Biochemist: The target is 50S ribosomal protein L17 from an unclassified Candidatus Omnitrophota: MRHQKIKGKLGCATAQRKALIRSLVRGLIINRKVKLTLARAKQTKRVIDKLIDLAQNDEVKAQRLAFRLLQDRKIVYTLFREIAPKKIHSRLTHLPPRRGDGAKMAVLEL

The starting binder is a nanobody, numbered sequentially along its chain: QVQLQESGGGLVQPGGSLRLSCAASGTNAVLLNMGWYRQAPGKERELVASISSYDRTKYAESVEGRFTISRDNVKNTLYLQMNSLKPEDTAMYYCRDEVGESWGQGTQVTVSS

Predicted complex (target, then binder):
Amino acid sequence: MRHQKIKGKLGCATAQRKALIRSLVRGLIINRKVKLTLARAKQTKRVIDKLIDLAQNDEVKAQRLAFRLLQDRKIVYTLFREIAPKKIHSRLTHLPPRRGDGAKMAVLEL
Amino acid sequence: QVQLQESGGGLVQPGGSLRLSCAASGTNAVLLNMGWYRQAPGKERELVASISSYDRTKYAESVEGRFTISRDNVKNTLYLQMNSLKPEDTAMYYCRDEVGESWGQGTQVTVSS
Repeated sequence: MRHQKIKGKLGCATAQRKALIRSLVRGLIINRKVKLTLARAKQTKRVIDKLIDLAQNDEVKAQRLAFRLLQDRKIVYTLFREIAPKKIHSRLTHLPPRRGDGAKMAVLEL
Repeated sequence: QVQLQESGGGLVQPGGSLRLSCAASGTNAVLLNMGWYRQAPGKERELVASISSYDRTKYAESVEGRFTISRDNVKNTLYLQMNSLKPEDTAMYYCRDEVGESWGQGTQVTVSS
């Protein structure tokens, strides 16, 4: 399947992708580890690492931005109080292809 | 969806002390960045003290040295210890969740001889 480039497009597919990434980032924060396709791991890594950088700032604006993305107070609390103080970005590790469809897989860890 | 309930207000003489509490409840009622505000009759609501999720505090100049903001993350309760109270401190005091931008109902503090 070819990637489709649509400049400026906003729609249901974009909203569904944002919700999926939010769910993956939430799961990573809760469980500190998530196994997923390599493509999703790269997307999730960009978001969590940006959130870790954002959470170095204890101002209200930083917490509001994190809450807007994560939409969960407990997960924002965990990000700011437990994850961000370590000052370490997420680690992405490649895995063997998934059985069945051969999808490229990875583990993303905090 | 955090709900905030203030308590501990009342009538006190100048020089007295009060401790205000703000209990957070509801789904995921953990405390993030929080603040105490006050509003005297005919005046705008003003910030009195704030506390970050890293427990860094800030105070209005008019209350610094007399008031202390603190929190209990187990009970999800915010506190304001008010010492050396003055008539100018008379106001309705409000707890605010700065992240969700929600307010409590307020508790009245009256400092009068």

Structural biologist: Nothing here is measured, as both the structures and the changes in binding are computed predictions.

Biochemist: What does isoleucine in place of Ser53 do in the binder's CDR2?

Structural biologist: Computed binding goes up, and this variant becomes the parent for further edits. Serine hydrogen-bonds to target Gln63. Isoleucine trades that bond for packing against target Gln63, Tyr77, Phe80 and Arg81, keeping a backbone hydrogen bond to Arg81. This partly aromatic patch seems to suit a compact hydrophobic side chain.

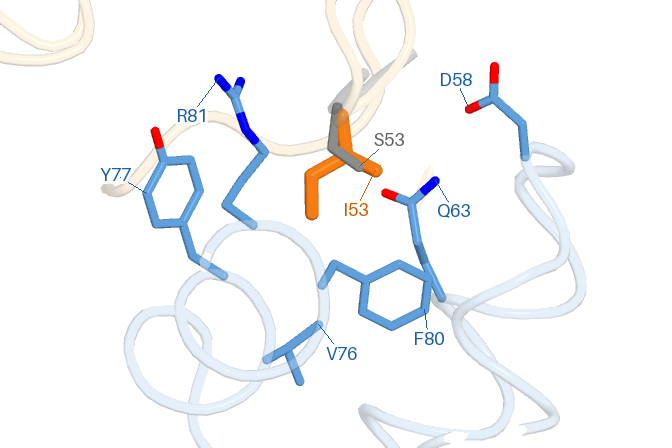
Isoleucine (orange) in place of binder Ser53 (gray), with target residues including Gln63, Tyr77, Phe80 and Arg81 in blue. Each close-up shows one of several predicted models, with close polar atoms joined by dashes; the text follows the consensus of the predictions, so the two can differ.

Biochemist: And phenylalanine in place of Gly100, in CDR3?

Structural biologist: Predicted affinity is higher, so the edit joins Ile53 in the parent. Glycine only grazes target Arg73, whereas the ring lies against both Arg73 and target Phe67. It probably covers surface that glycine leaves bare, and aromatic rings pair well with arginine and with one another.

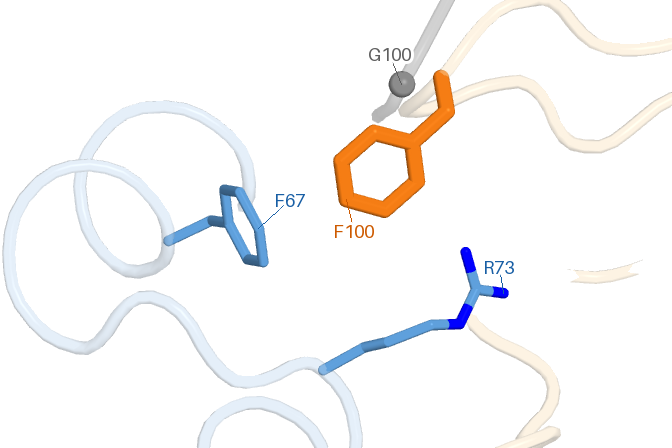
Phenylalanine in place of binder Gly100, beside target Phe67 and Arg73.

Biochemist: What about histidine in place of Leu32, in CDR1?

Structural biologist: Computed binding is about level, and the parent stays. Leucine rests on target Tyr77. Histidine also reaches target Arg73 and Val76, and hydrogen-bonds to Gln63 and the Arg73 backbone. However, binder Val30 loses its packing on Arg73 and binder Asn33 its backbone bond to Gln63, so gains and losses may cancel.

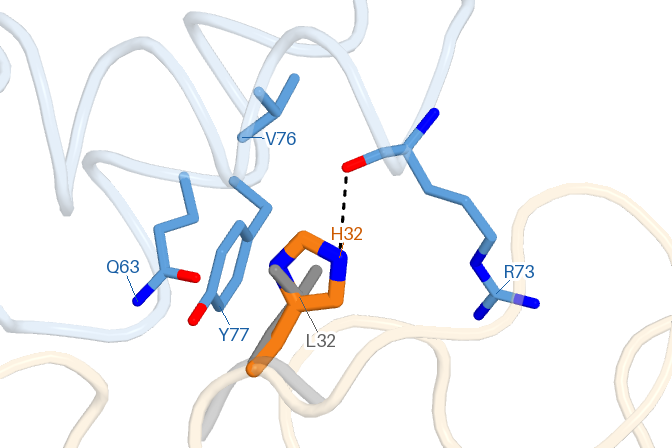
Histidine in place of binder Leu32, with target Gln63, Arg73, Val76 and Tyr77.

Biochemist: How does phenylalanine in place of Tyr54 fare in CDR2?

Structural biologist: Predicted affinity hardly moves, so tyrosine remains. Its hydrogen bonds to the backbone of target Ala55 and Phe80 disappear, but the ring still sits against target Asp58 and Phe80 and now meets Gln56 and Asn57. The hydroxyl appears dispensable.

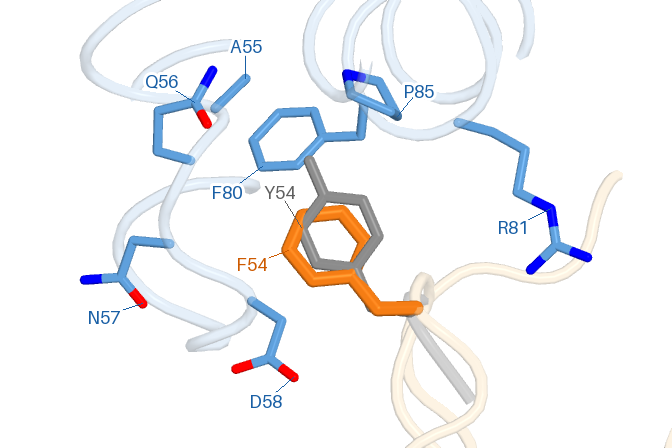
Phenylalanine in place of binder Tyr54, near target Ala55, Gln56, Asn57, Asp58 and Phe80.

Biochemist: And tyrosine in place of Ile53, next door?

Structural biologist: Computed binding goes down sharply, and the parent keeps isoleucine. Tyrosine gives up target Tyr77, leans on target Asp58 and hydrogen-bonds to the backbone of target Ala55. Meanwhile binder Tyr54 loses its own bond to Ala55, and binder Asn33 its bond to the Asp58 backbone. The larger ring probably crowds its neighbours.

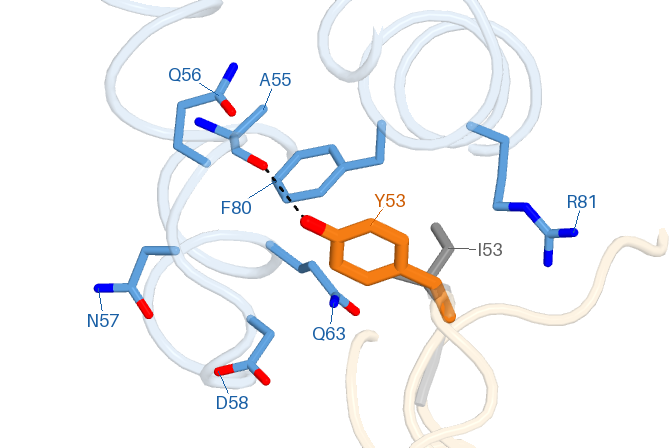
Tyrosine in place of binder Ile53, among target Ala55, Asp58, Gln63, Phe80 and Arg81.

Biochemist: What happens with arginine in place of Asn33 in CDR1, plus methionine in place of Val99 in CDR3?

Structural biologist: The pair has lower predicted affinity and is dropped. Arginine gains a salt bridge to target Asp58 but forfeits asparagine's hydrogen bonds to target Gln63. Methionine extends valine's packing from Gln63 to target Arg64 and Phe67, while binder Ile53 stops packing against target Arg81. The losses may outweigh the gains, though neither edit can be blamed separately.

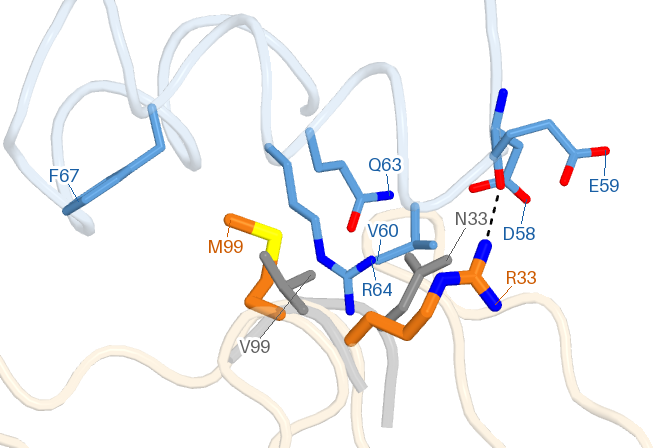
Arginine and methionine in place of binder Asn33 and Val99, with target Asp58, Gln63, Arg64 and Phe67.

Biochemist: What about isoleucine in place of Leu31, in CDR1?

Structural biologist: Computed binding is essentially unchanged, and leucine stays. Either side chain merely brushes target Tyr77, so there seems little to gain or lose from the swap.

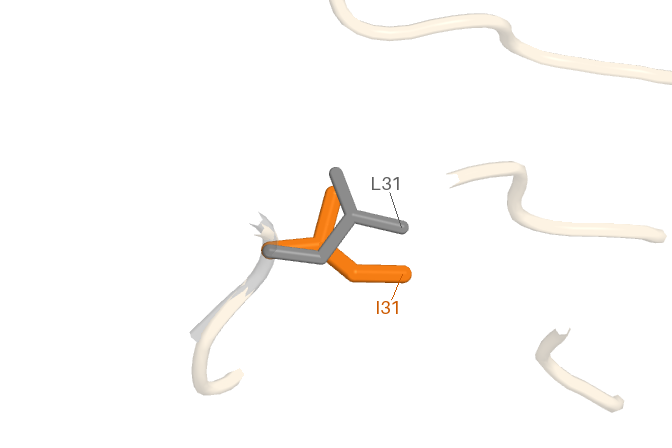
Isoleucine in place of binder Leu31, with no target residue near enough to draw.

Biochemist: And phenylalanine in place of Leu32?

Structural biologist: Predicted affinity is lower, so the parent stands. The ring keeps leucine's contact with target Tyr77 and adds target Arg73 and Val76. But binder Asn28 loses its hydrogen bond to target Asp72, binder Val30 its packing on target Lys74, and the binder's framework Asn73 its packing on Tyr77. Fitting the ring into this loop may unsettle its surroundings.

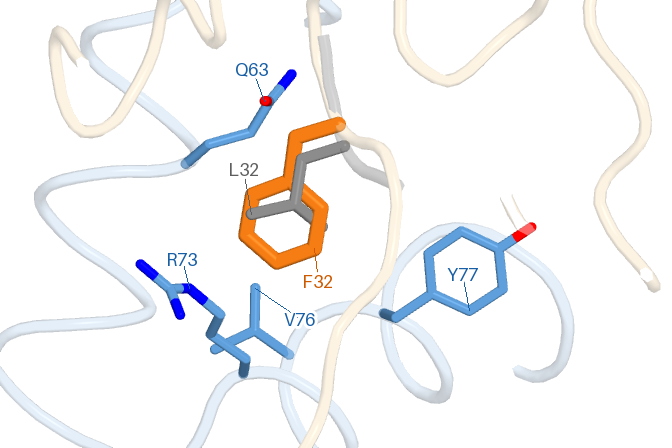
Phenylalanine in place of binder Leu32, facing target Gln63, Arg73, Val76 and Tyr77.

Biochemist: How does methionine in place of Leu32 compare with the parent?

Structural biologist: There is no real change in computed binding, and the edit is not kept. The flexible chain touches target Arg73 and Val76 instead of Tyr77, apparently an even exchange.

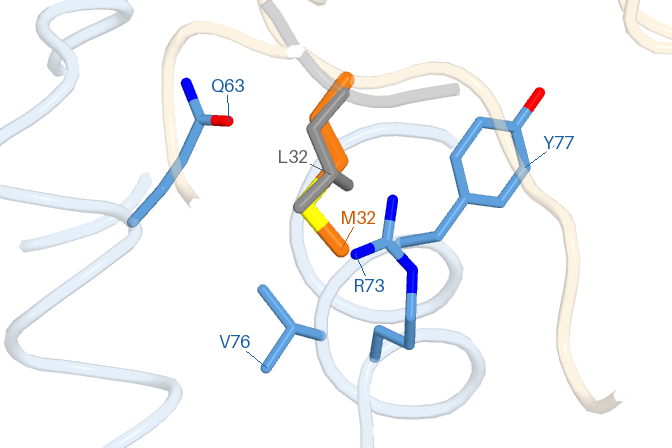
Methionine in place of binder Leu32, alongside target Gln63, Arg73, Val76 and Tyr77.

Biochemist: What of glycine in place of Val30 in CDR1, together with serine in place of Ile53?

Structural biologist: Predicted affinity is far lower, and neither is carried forward. Glycine retains the backbone hydrogen bond to target Arg73 but sheds valine's packing against target Arg73, Lys74 and Tyr77. Serine recovers its bond to target Gln63 at the expense of isoleucine's packing. Stripping hydrophobic contact from both loops is the likely cause, with each edit's share unknown.

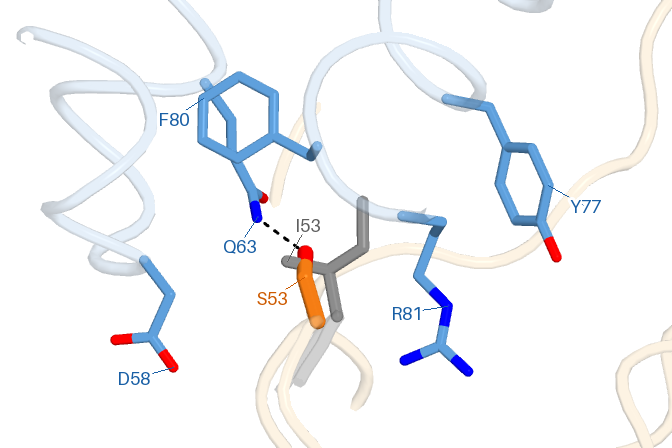
Serine in place of binder Ile53, with target Asp58, Gln63, Tyr77, Phe80 and Arg81.

Biochemist: Suppose CDR2 has glutamine in place of Ser52 and serine in place of Asp55?

Structural biologist: Computed binding goes down, leaving the parent as it is. Glutamine still touches target Asp58 but lacks Ser52's hydrogen bond to it, and the new Ser55 cannot replace aspartate's salt bridge with target Arg81. Binder Ile53 and Asn73 also lose interactions with target Tyr77. Either edit, or both, could be responsible.

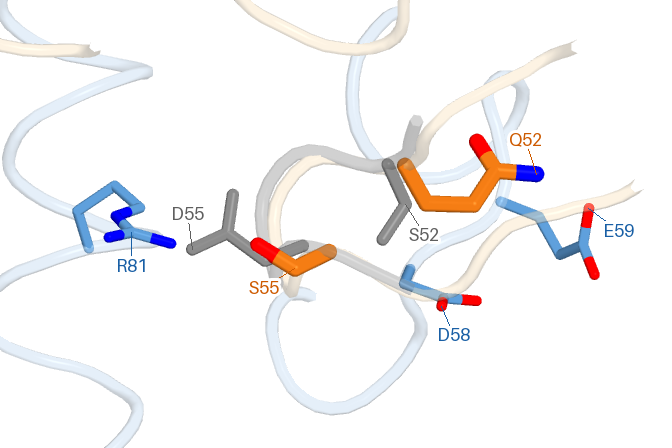
Glutamine and serine in place of binder Ser52 and Asp55, near target Asp58, Glu59 and Arg81.

Biochemist: And phenylalanine in place of Asn33, with valine in place of Asp97 in CDR3?

Structural biologist: That variant has much lower predicted affinity and is set aside. Phenylalanine lies against target Glu59 and Val60, but cannot make asparagine's side-chain hydrogen bonds to target Gln63 and the Asp58 backbone. Valine loses aspartate's salt bridge to target Arg73 and finds no lasting contact. Together they seem to remove well-matched polar interactions for little return.

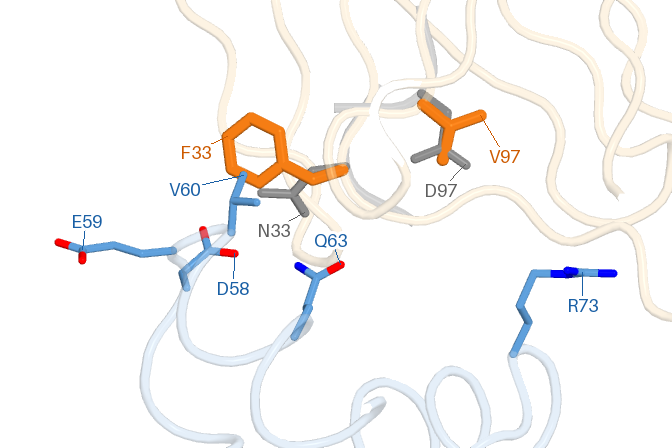
Phenylalanine and valine in place of binder Asn33 and Asp97, with target Asp58, Glu59, Val60, Gln63 and Arg73.

Biochemist: What about serine in place of Asn33, with arginine in place of Tyr54?

Structural biologist: Computed binding holds roughly steady, and the parent is retained. Serine keeps the hydrogen bonds to target Gln63, though it no longer reaches target Asp58 or Val60. Arginine preserves tyrosine's bonds to the backbone of target Ala55 and Phe80 and its contact with Asp58, without packing against Phe80. Keeping much of the polar network may be why the pair is tolerated.

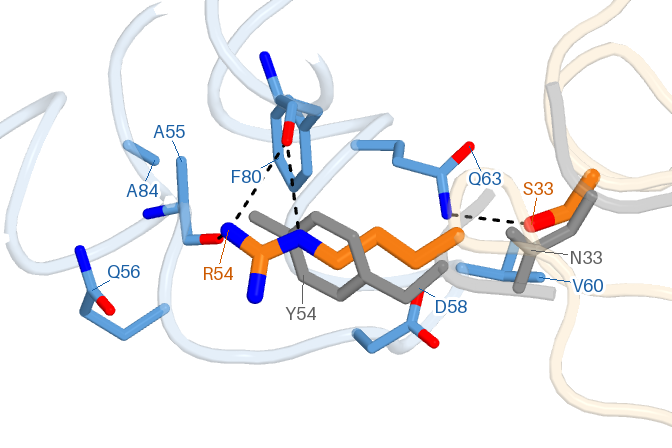
Serine and arginine in place of binder Asn33 and Tyr54, among target Ala55, Asp58, Val60, Gln63 and Phe80.

Biochemist: What does tyrosine in place of Phe100 do?

Structural biologist: Predicted affinity is lower, so phenylalanine stays. The ring still meets target Phe67 but no longer rests on target Arg73. Perhaps the added hydroxyl shifts it into a less favourable position.

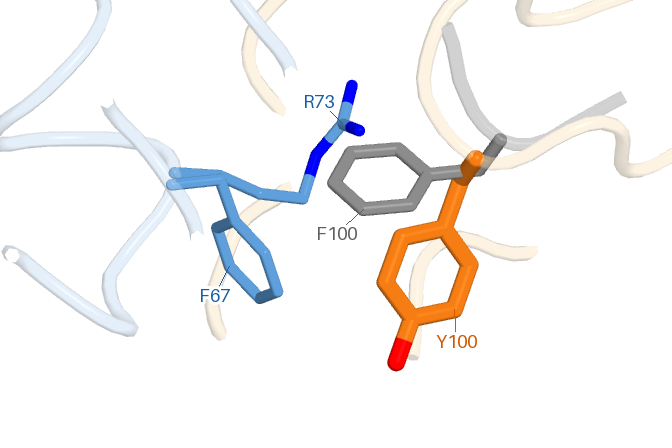
Tyrosine in place of binder Phe100, beside target Phe67 and Arg73.

Biochemist: And glycine in place of Asn28, with phenylalanine in place of Leu32, both in CDR1?

Structural biologist: Computed binding goes up, and both edits enter the parent. Glycine gives up asparagine's hydrogen bond to target Asp72 and only skims target Arg73 and Lys74. Where leucine rests on target Tyr77, the ring spreads across Gln63, Arg73, Val76 and Tyr77. Phe32 alone lowers predicted affinity in the same parent, so glycine makes the difference in this setting, possibly by letting the loop flex around the ring. Whether glycine would help by itself is unknown.

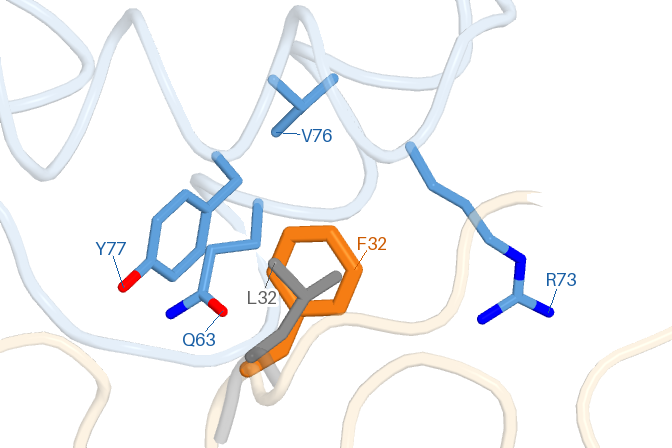
Phenylalanine in place of binder Leu32, with target Gln63, Arg73, Val76 and Tyr77.

Biochemist: How does aspartate in place of Tyr54 fare?

Structural biologist: Predicted affinity is lower, and the parent keeps tyrosine. Aspartate loses the bonds to the backbone of target Ala55 and Phe80, along with the packing on Phe80, and brings a negative charge close to target Asp58. Repulsion plausibly compounds the lost contacts.

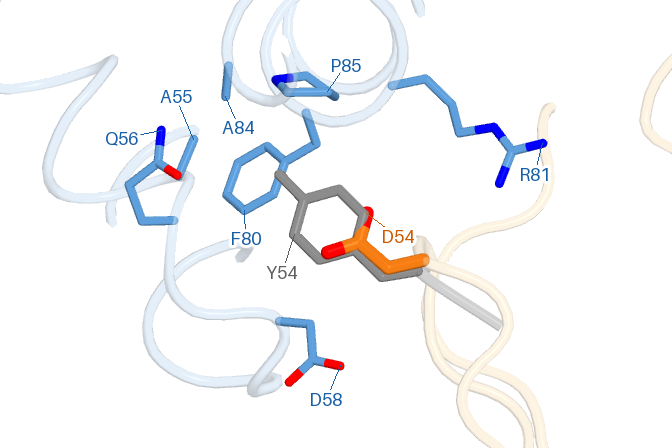
Aspartate in place of binder Tyr54, near target Ala55, Asp58, Phe80 and Arg81.

Biochemist: Which design comes out best overall?

Structural biologist: The one carrying Gly28, Phe32, Ile53 and Phe100. Its predicted affinity is far higher than the starting nanobody's, and its interface is modelled with confidence. Its sequence is: QVQLQESGGGLVQPGGSLRLSCAASGTGAVLFNMGWYRQAPGKERELVASISIYDRTKYAESVEGRFTISRDNVKNTLYLQMNSLKPEDTAMYYCRDEVFESWGQGTQVTVSS

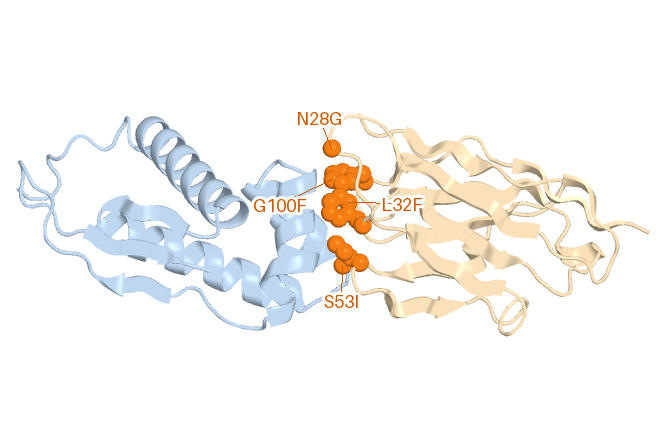
The whole final complex, with the target pale blue, the binder pale orange and side chains that differ from the start as orange spheres.

Biochemist: So what does this target want from a binder?

Structural biologist: The predictions favour well-fitted hydrophobic side chains against its helices. Binder position 53 prefers isoleucine to serine or tyrosine beside target Gln63, Phe80 and Arg81, and position 100 prefers phenylalanine against target Phe67 and Arg73. Binder Val30 and Phe32 cover target Arg73 and Tyr77, although that ring is favoured only in the company of Gly28.

They also favour keeping the surrounding polar contacts, though this evidence comes from paired edits: a small hydrogen-bonding residue at binder position 33 for target Gln63, binder Ser52 for target Asp58, and binder Asp55 for target Arg81. Binder position 54 accepts tyrosine or phenylalanine, or arginine alongside Ser33.

On the binder, the predictions argue against aspartate at 54, tyrosine at 53 or 100, shrinking 30 and 53 together, and probably bulky residues at 33. Extra contacts at one position tend not to raise computed binding when neighbouring residues pay for them with hydrogen bonds.